# Designing a minibinder for a CoA-binding domain protein

The site on this target, a CoA-binding domain-containing protein from Elusimicrobiota, mixes aromatic and aliphatic side chains with charges of both signs, spread over helices and loops. A binder has to cover the greasy parts without leaving polar groups stripped of water and unpaired.

Target sequence: MNPKEYSLIAVVGVSDDASKYGHKIFRDLINAGYPVKGVNPKGGFVLGHNLYKSLSEIERKPELVITVVPPAATVLVVEECNKLGIKTVWMQPGSQSPEALEKAGAYGIKTVTACFMVAKDVW

Starting binder, a helical design of 93 residues: MTDEEIREALRDIRSRALKLVEKFADEKESSETAYYLRQYREKLDSPSDDPADVIEDWMDAAYNLMKLAGGNKEYAYAFDALMNELYEILSGE

This is the structural model for those sequences.
Amino acid sequence: MNPKEYSLIAVVGVSDDASKYGHKIFRDLINAGYPVKGVNPKGGFVLGHNLYKSLSEIERKPELVITVVPPAATVLVVEECNKLGIKTVWMQPGSQSPEALEKAGAYGIKTVTACFMVAKDVW
Amino acid sequence: MTDEEIREALRDIRSRALKLVEKFADEKESSETAYYLRQYREKLDSPSDDPADVIEDWMDAAYNLMKLAGGNKEYAYAFDALMNELYEILSGE
């Protein structure tokens, strides 16, 4: 794995509940040394990080957005990525939908639908 | 999907998930890994009555199983596929 592959990753769907998928992904990326910021519309404070309420609040544009949200929310994330000029969206298992993929394609956004941890050998 | 259709789909997925977990556990000889897999098997085997809680618990279990399988991509991809099936049920697709 290469934690410097991306200059900044945003994880959308980070939860303050340590038993949740979005919390565990965020924790594992931090522990592996990836430069990550967490996003949750409700805000929060997780693992020493203030969560941003939206991608637009992150001062530096993320090179990669990882979604850990239900498919309907992923559609909205793809729309926001288009508005912000973010060109790569990584949809974790359970986060993709045909609509999200179609919109990303129409916007010229590169998508991956896989577990980031497995694909990048993070563990 | 109706609640009954969701429950039927979850019963089918649970049966297939337990077979996958049992196969993975049988192939692992580490007592630590076998213990951890048994904990997740119990979680899958005793679902709550609320389909939403069941789906959430199983998605968490699948993530942890992918992590345990990280060096064995066959199992990691199989657990990944399980998570996708669970989310298709939640989305109504």
């Amino acid at each position: 794995m290469n934690p410097k592959e991306y200059s900044l990753i945003a994880v959308v769907g980070v939860s303050d509940d340590a038993s949740k998928y979005g919390h565990k992904i965020f924790r594992d990326l931090i522990n592996a040394g990836y430069p990550v910021k967490g996003v949750n519309p409700k805000g929060g404070f997780v693992l020493g990080h203030n969560l941003y309420k939206s991608l637009s609040e992150i001062e530096r544009k993320p090179e990669l957005v990882i979604t850990v949200v239900p498919p309907a929310a992923t559609v909205l994330v793809v729309e926001e990525c288009n508005k912000l000029g973010i060109k790569t969206v990584w949809m974790q298992p359970g986060s993709q939908s045909p609509e999200a993929l179609e919109k990303a394609g129409a916007y010229g956004i590169k998508t991956v639908t896989a577990c980031f941890m497995v694909a990048k050998d993070v563990w | 999907m109706t609640d009954e259709e969701i429950r039927e789909a979850l019963r089918d997925i649970r049966s297939r998930a337990l077979k996958l977990v049992e196969k993975f556990a049988d192939e692992k000889e580490s007592s630590e890994t076998a213990y951890y897999l048994r904990q997740y098997r119990e979680k899958l085997d005793s679902p709550s009555d609320d389909p939403a809680d069941v789906i959430e618990d199983w998605m968490d279990a699948a993530y942890n199983l992918m992590k345990l399988a990280g060096g064995n991509k066959e199992y990691a991809y199989a657990f990944d596929a399980l998570m996708n099936e669970l989310y298709e049920i939640l989305s109504g697709e």

All structures and outcomes here are computed, with predicted complexes judged at their interface, and none is measured. Substitutions are always in the binder, and each trial is compared with the baseline, the best design up to that point.

## Positions across the four helices

Trial 1 makes K67L in helix 3, and the variant is inferior by the score. A flexible cation gives way to a branched hydrocarbon, but neither the starting design nor the variant docks convincingly, so no contact can be blamed.

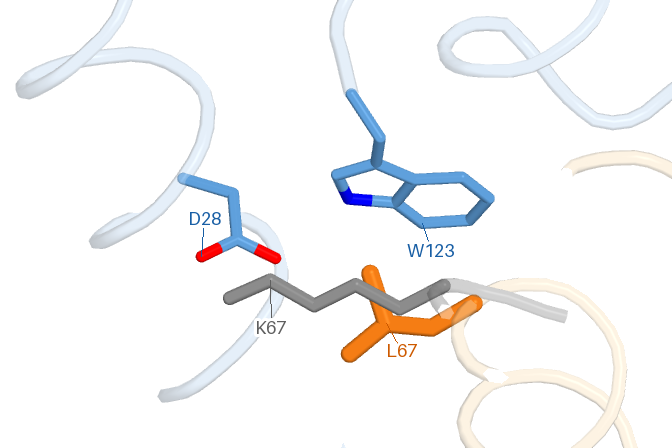
K67L near target D28 and W123, with the old side chain in gray, the new one in orange and target residues in blue, as in all close-ups. Here and below, any dashes link polar atoms that lie close in one sampled model; only those that persist from model to model count as bonds in the text.

In trial 2, M83Q in helix 4 is predicted to bind worse. Glutamine is about as long as methionine but polar. The binder's placement remains uncertain.

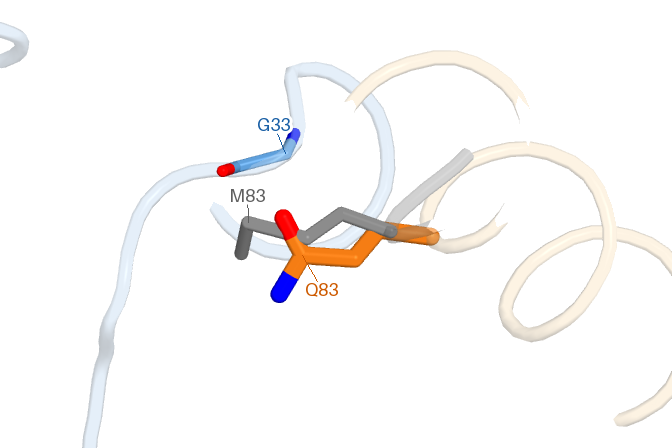
M83Q with target G33, the two designs superimposed.

With Y40F in helix 2, trial 3, computed binding goes down. The ring loses its hydroxyl, and there is no dependable complex in which to trace the effect.

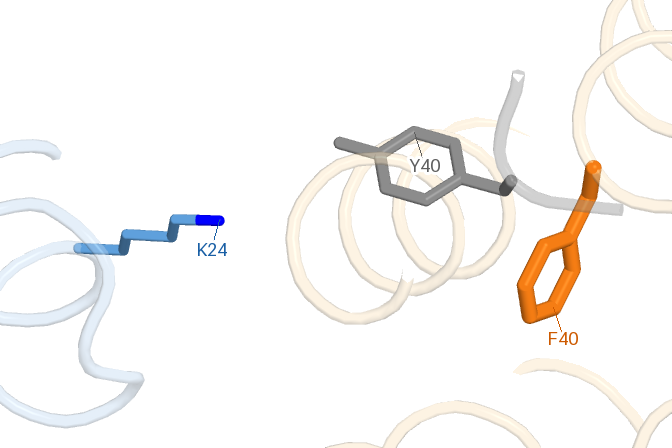
Y40F with target K24.

Trial 4 combines D60L and K67Y in helix 3 with Y87N in helix 4, and is expected to give a weaker binder. Two charges and a ring go while another ring arrives. Docking stays unresolved, and the three effects cannot be separated.

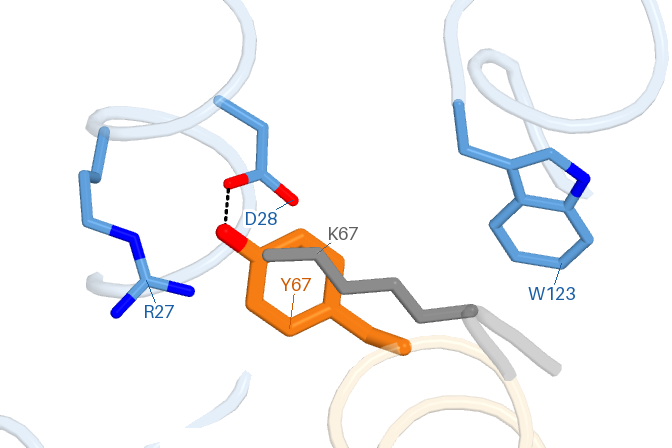
K67Y with target R27, D28 and W123.

E56I in helix 3, trial 5, is predicted to be deleterious. An acid becomes a hydrophobic residue, again without a trustworthy view of the interface.

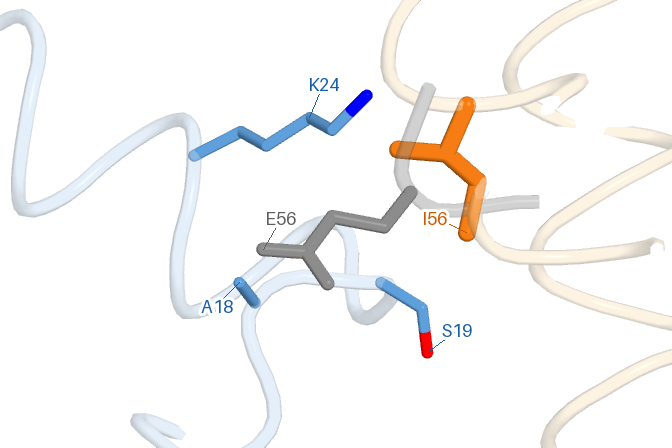
E56I with target A18, S19 and K24, the two designs superimposed.

Trial 6 introduces K73N in helix 4, which is inferior by the score. Asparagine is shorter and uncharged, but any loss of a partner is hidden by the uncertain docking.

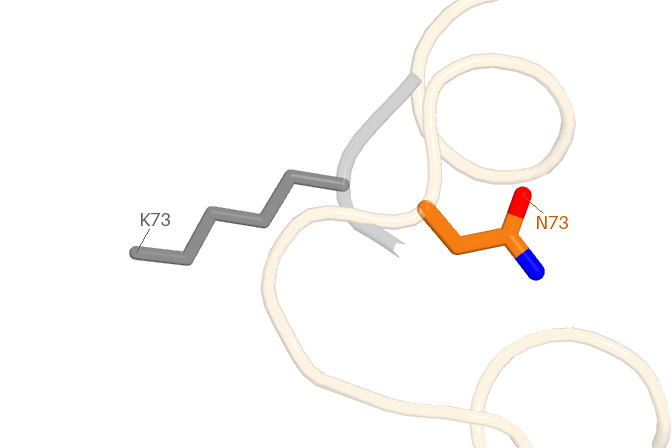
K73N, with no target residue near enough to draw.

Trial 7, I6A in helix 1, is predicted to bind better and becomes the baseline. The binder now takes up a defined position on the target, yet A6 makes no consistent contact there. The smaller side chain may act indirectly, through the packing of the binder's own helices.

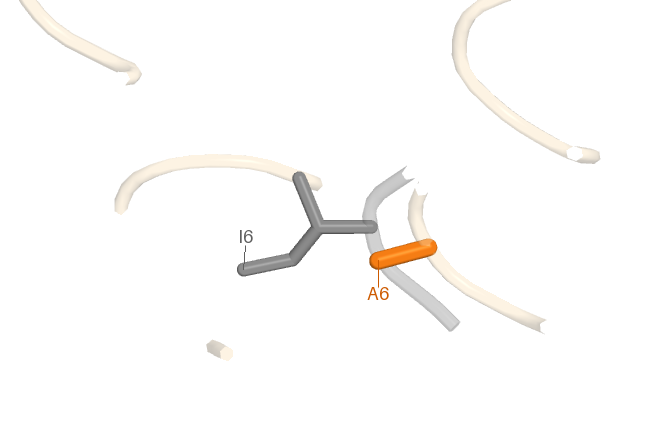
I6A, with no target residue near enough to draw.

## Helix 3 and the end of helix 4

In trial 8, N64W in helix 3 sends computed binding down. N64 only grazes target K24, and with tryptophan the docking becomes unreliable. A bulky ring may not fit this polar edge.

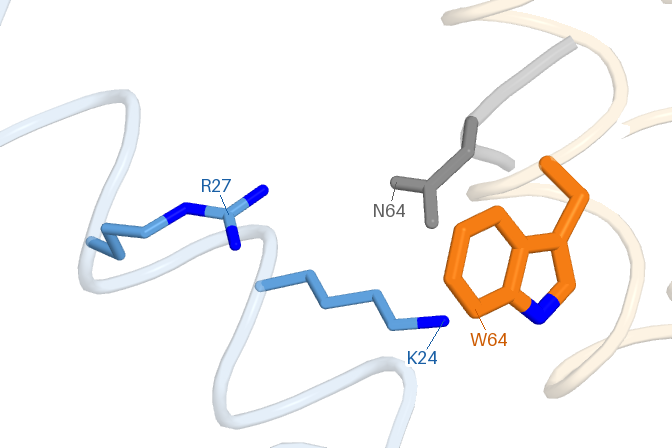
N64W with target K24 and R27, the two designs superimposed.

Trial 9 makes M66Q in helix 3, and a much weaker binder is expected. M66 rests against target V118 and W123, whereas the variant has no well-defined placement. Methionine's flexible, nonpolar chain suits that patch, and an amide probably pays for shedding water without finding a partner.

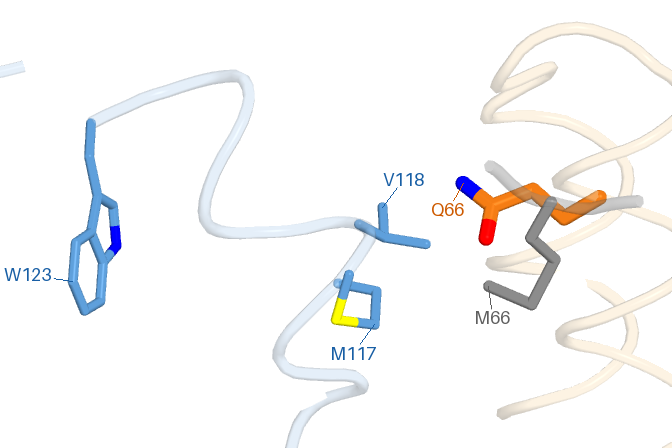
M66Q with target M117, V118 and W123.

Trial 10 repeats K67L, now alongside I6A, and it is predicted to be deleterious. K67 lies near the like charge of target R27, but forms a salt bridge with D28 and leans on W123. Leucine cannot make that bridge, which may be why the complex loses definition.

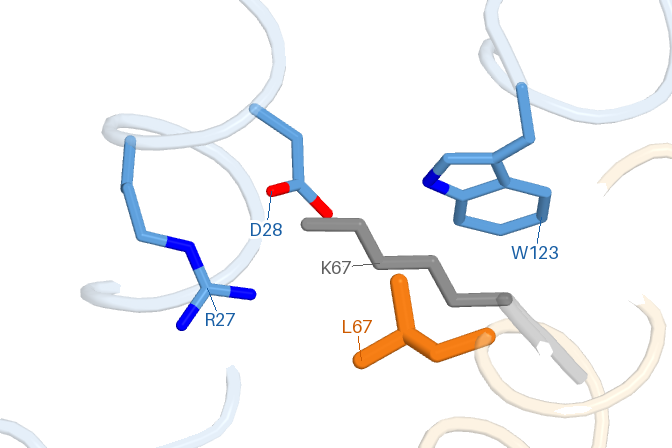
K67L with target R27, D28 and W123.

S91G in helix 4, trial 11, is predicted to be neutral, and the baseline stays. Serine only brushes target P98 and glycine makes no lasting contact, so little seems to be at stake in this baseline.

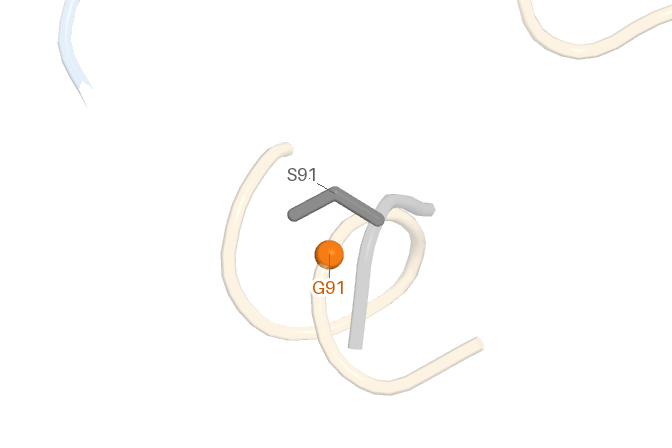
S91G, with no target residue near enough to draw.

With Y63L in helix 3, trial 12, computed binding drops sharply. Y63 packs against target Y21, K24, I25, M117 and W123, and hydrogen bonds to D28, W123 and the backbone of K24. The leucine variant does not dock reliably. Tyrosine supplies both a broad ring and a hydroxyl, and hydrophobicity alone apparently cannot replace them.

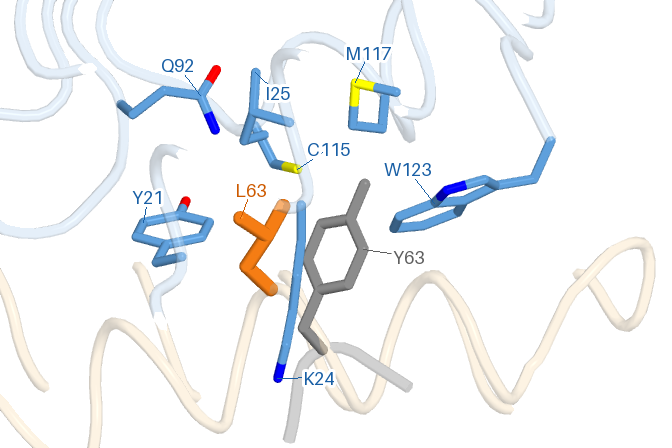
Y63L among target Y21, K24, I25, M117 and W123, the two designs superimposed.

## The target's loops and the charged rim

Trial 13 brings together D80S, Y87M and E88N in helix 4. The variant is superior by the score, and all three carry forward. Y87 lay against target Q96 and S97, hydrogen bonding to the S97 backbone, while M87 sits on G94. Binder M83 gains packing on target Y21, and binder N84 a hydrogen bond to the G94 backbone. Position 80 remains a glancing contact near target P93 and C115, and position 88 has no regular partner. Helix 4 seems to reseat itself, though no single substitution can take the credit.

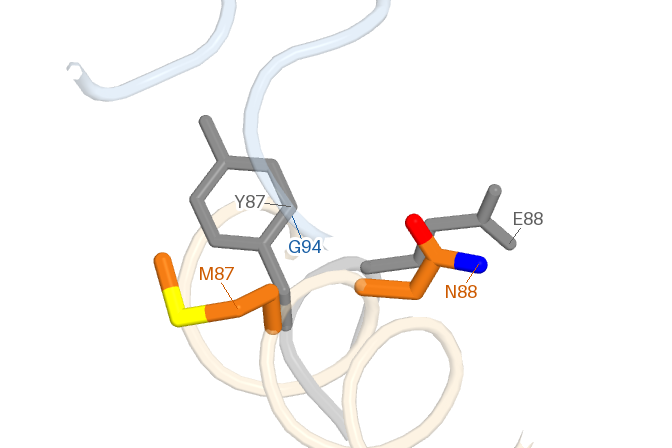
Y87M and E88N with target G94, the two designs superimposed.

In trial 14, K67E in helix 3 is predicted to bind worse. Glutamate still touches target W123, but puts a negative charge beside D28 where the salt bridge was. Binder Y63 loses its hydrogen bond to D28, M66 shifts from target C115 and W123 to P93, and M59 picks up target G94. Together with K67L, this suggests that pairing with D28 matters more than avoiding R27.

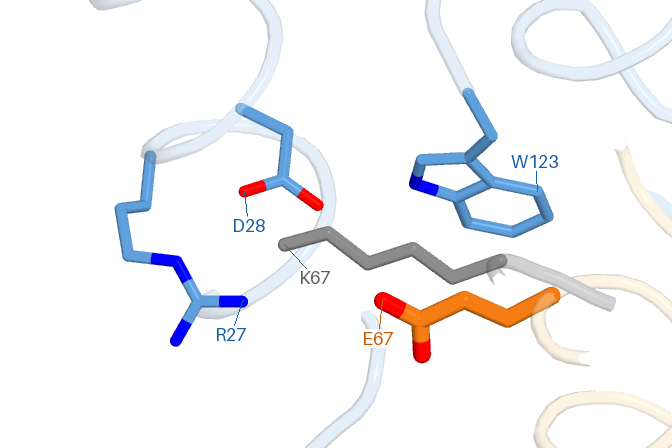
K67E with target R27, D28 and W123.

Trial 15, N84G in helix 4, raises computed binding greatly and becomes the baseline. N84 packed on target P93 and hydrogen bonded to the G94 backbone, whereas glycine just skims both. Binder M87 now reaches target Y21 and V69, and S91 meets P70, although Y63 loses I25. Removing the side chain probably lets the helix settle closer, which outweighs the lost hydrogen bond and glycine's usual cost in a helix.

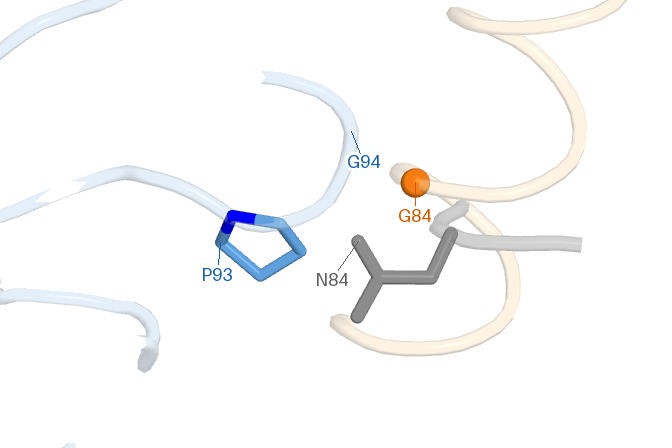
N84G with target P93 and G94.

Trial 16 combines D53E in helix 3, G70S in the following loop and E74K in helix 4, and is inferior by the score. S70 adds a contact with target W123, positions 53 and 74 stay clear of the target, and binder M87 loses V69. That loss may contribute, but the contacts single out no substitution.

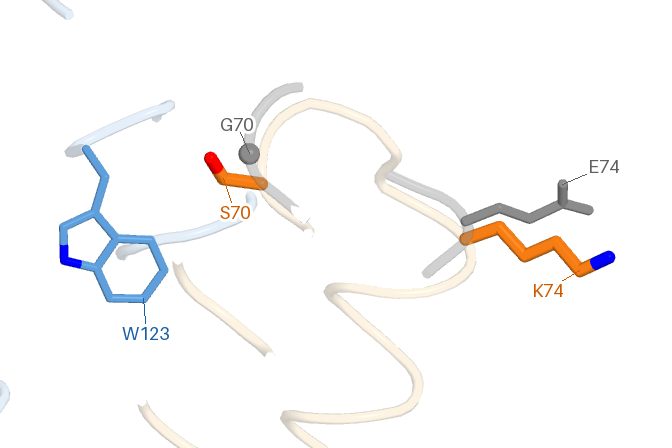
G70S and E74K with target W123.

A76R, Y77F and N88A, all in helix 4, make up trial 17 and are predicted to be strongly deleterious. Positions 76 and 77 keep their packing on target V118, and position 88 gives up faint contacts with P71 and G94. R76 adds packing on W123 and a salt bridge with D121, and binder E56 gains packing on K20. However, binder K73 loses both its own bridge to D121 and its hydrogen bond to the V118 backbone. Arginine may displace a better-placed lysine, though it is not tested alone.

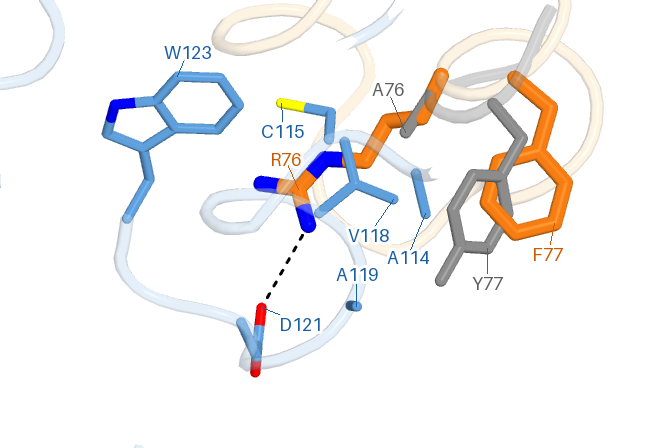
A76R and Y77F with target V118, D121 and W123.

Trial 18 makes M59E and N64D in helix 3 and G71K in the loop, and a weaker binder is expected. Position 59 trades packing on target Y21 for a hydrogen bond to its backbone and a salt bridge with K20, while binder E56 loses its bridge to K20. D64 and K71 only graze target K24 and D121, respectively. Binder M66 gains Y21, but M87 loses V69 and G94. The set seems to swap one ion pair for another at the expense of packing.

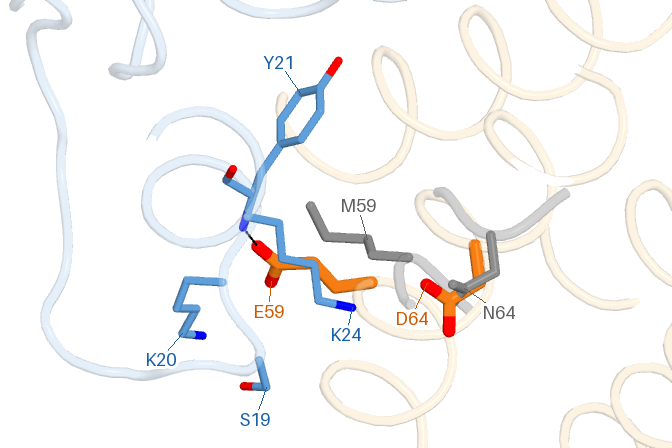
M59E and N64D with target S19, K20, Y21 and K24.

## What the target asks of a binder

The best design comes from trial 15 and carries I6A, D80S, N84G, Y87M and E88N. It has a confidently modelled interface and is predicted to bind far better than the start.

Final sequence: MTDEEAREALRDIRSRALKLVEKFADEKESSETAYYLRQYREKLDSPSDDPADVIEDWMDAAYNLMKLAGGNKEYAYAFSALMGELMNILSGE

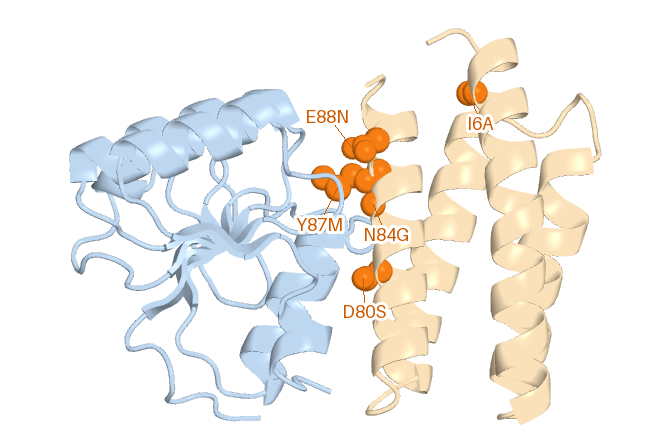
The final complex, with the target in pale blue, the binder in pale orange and side chains that differ from the start as orange spheres.

On helix 3, the predictions favor tyrosine at 63, packing among target Y21, K24 and W123 and hydrogen bonding to D28. They also favor nonpolar methionine at 66 against W123, and lysine at 67 to pair with D28. On helix 4 they favor glycine at 84, apparently leaving room for flexible M87 to cover target Y21, V68, V69 and G94. Away from the interface, alanine is preferred to isoleucine at 6.

Other modelled contacts are less directly tested. Binder M59 and M83 cover target Y21, A76 and Y77 cover V118, and S91 meets P70. At the rim, binder E56, D60 and K73 pair with target K20, K24 and D121, respectively.

The predictions argue against tryptophan at 64, a polar amide at 66, leucine at 63, and leucine or an acid at 67. They also give no support to new charges that compete for an already paired target residue, as both combinations that do this fare worse.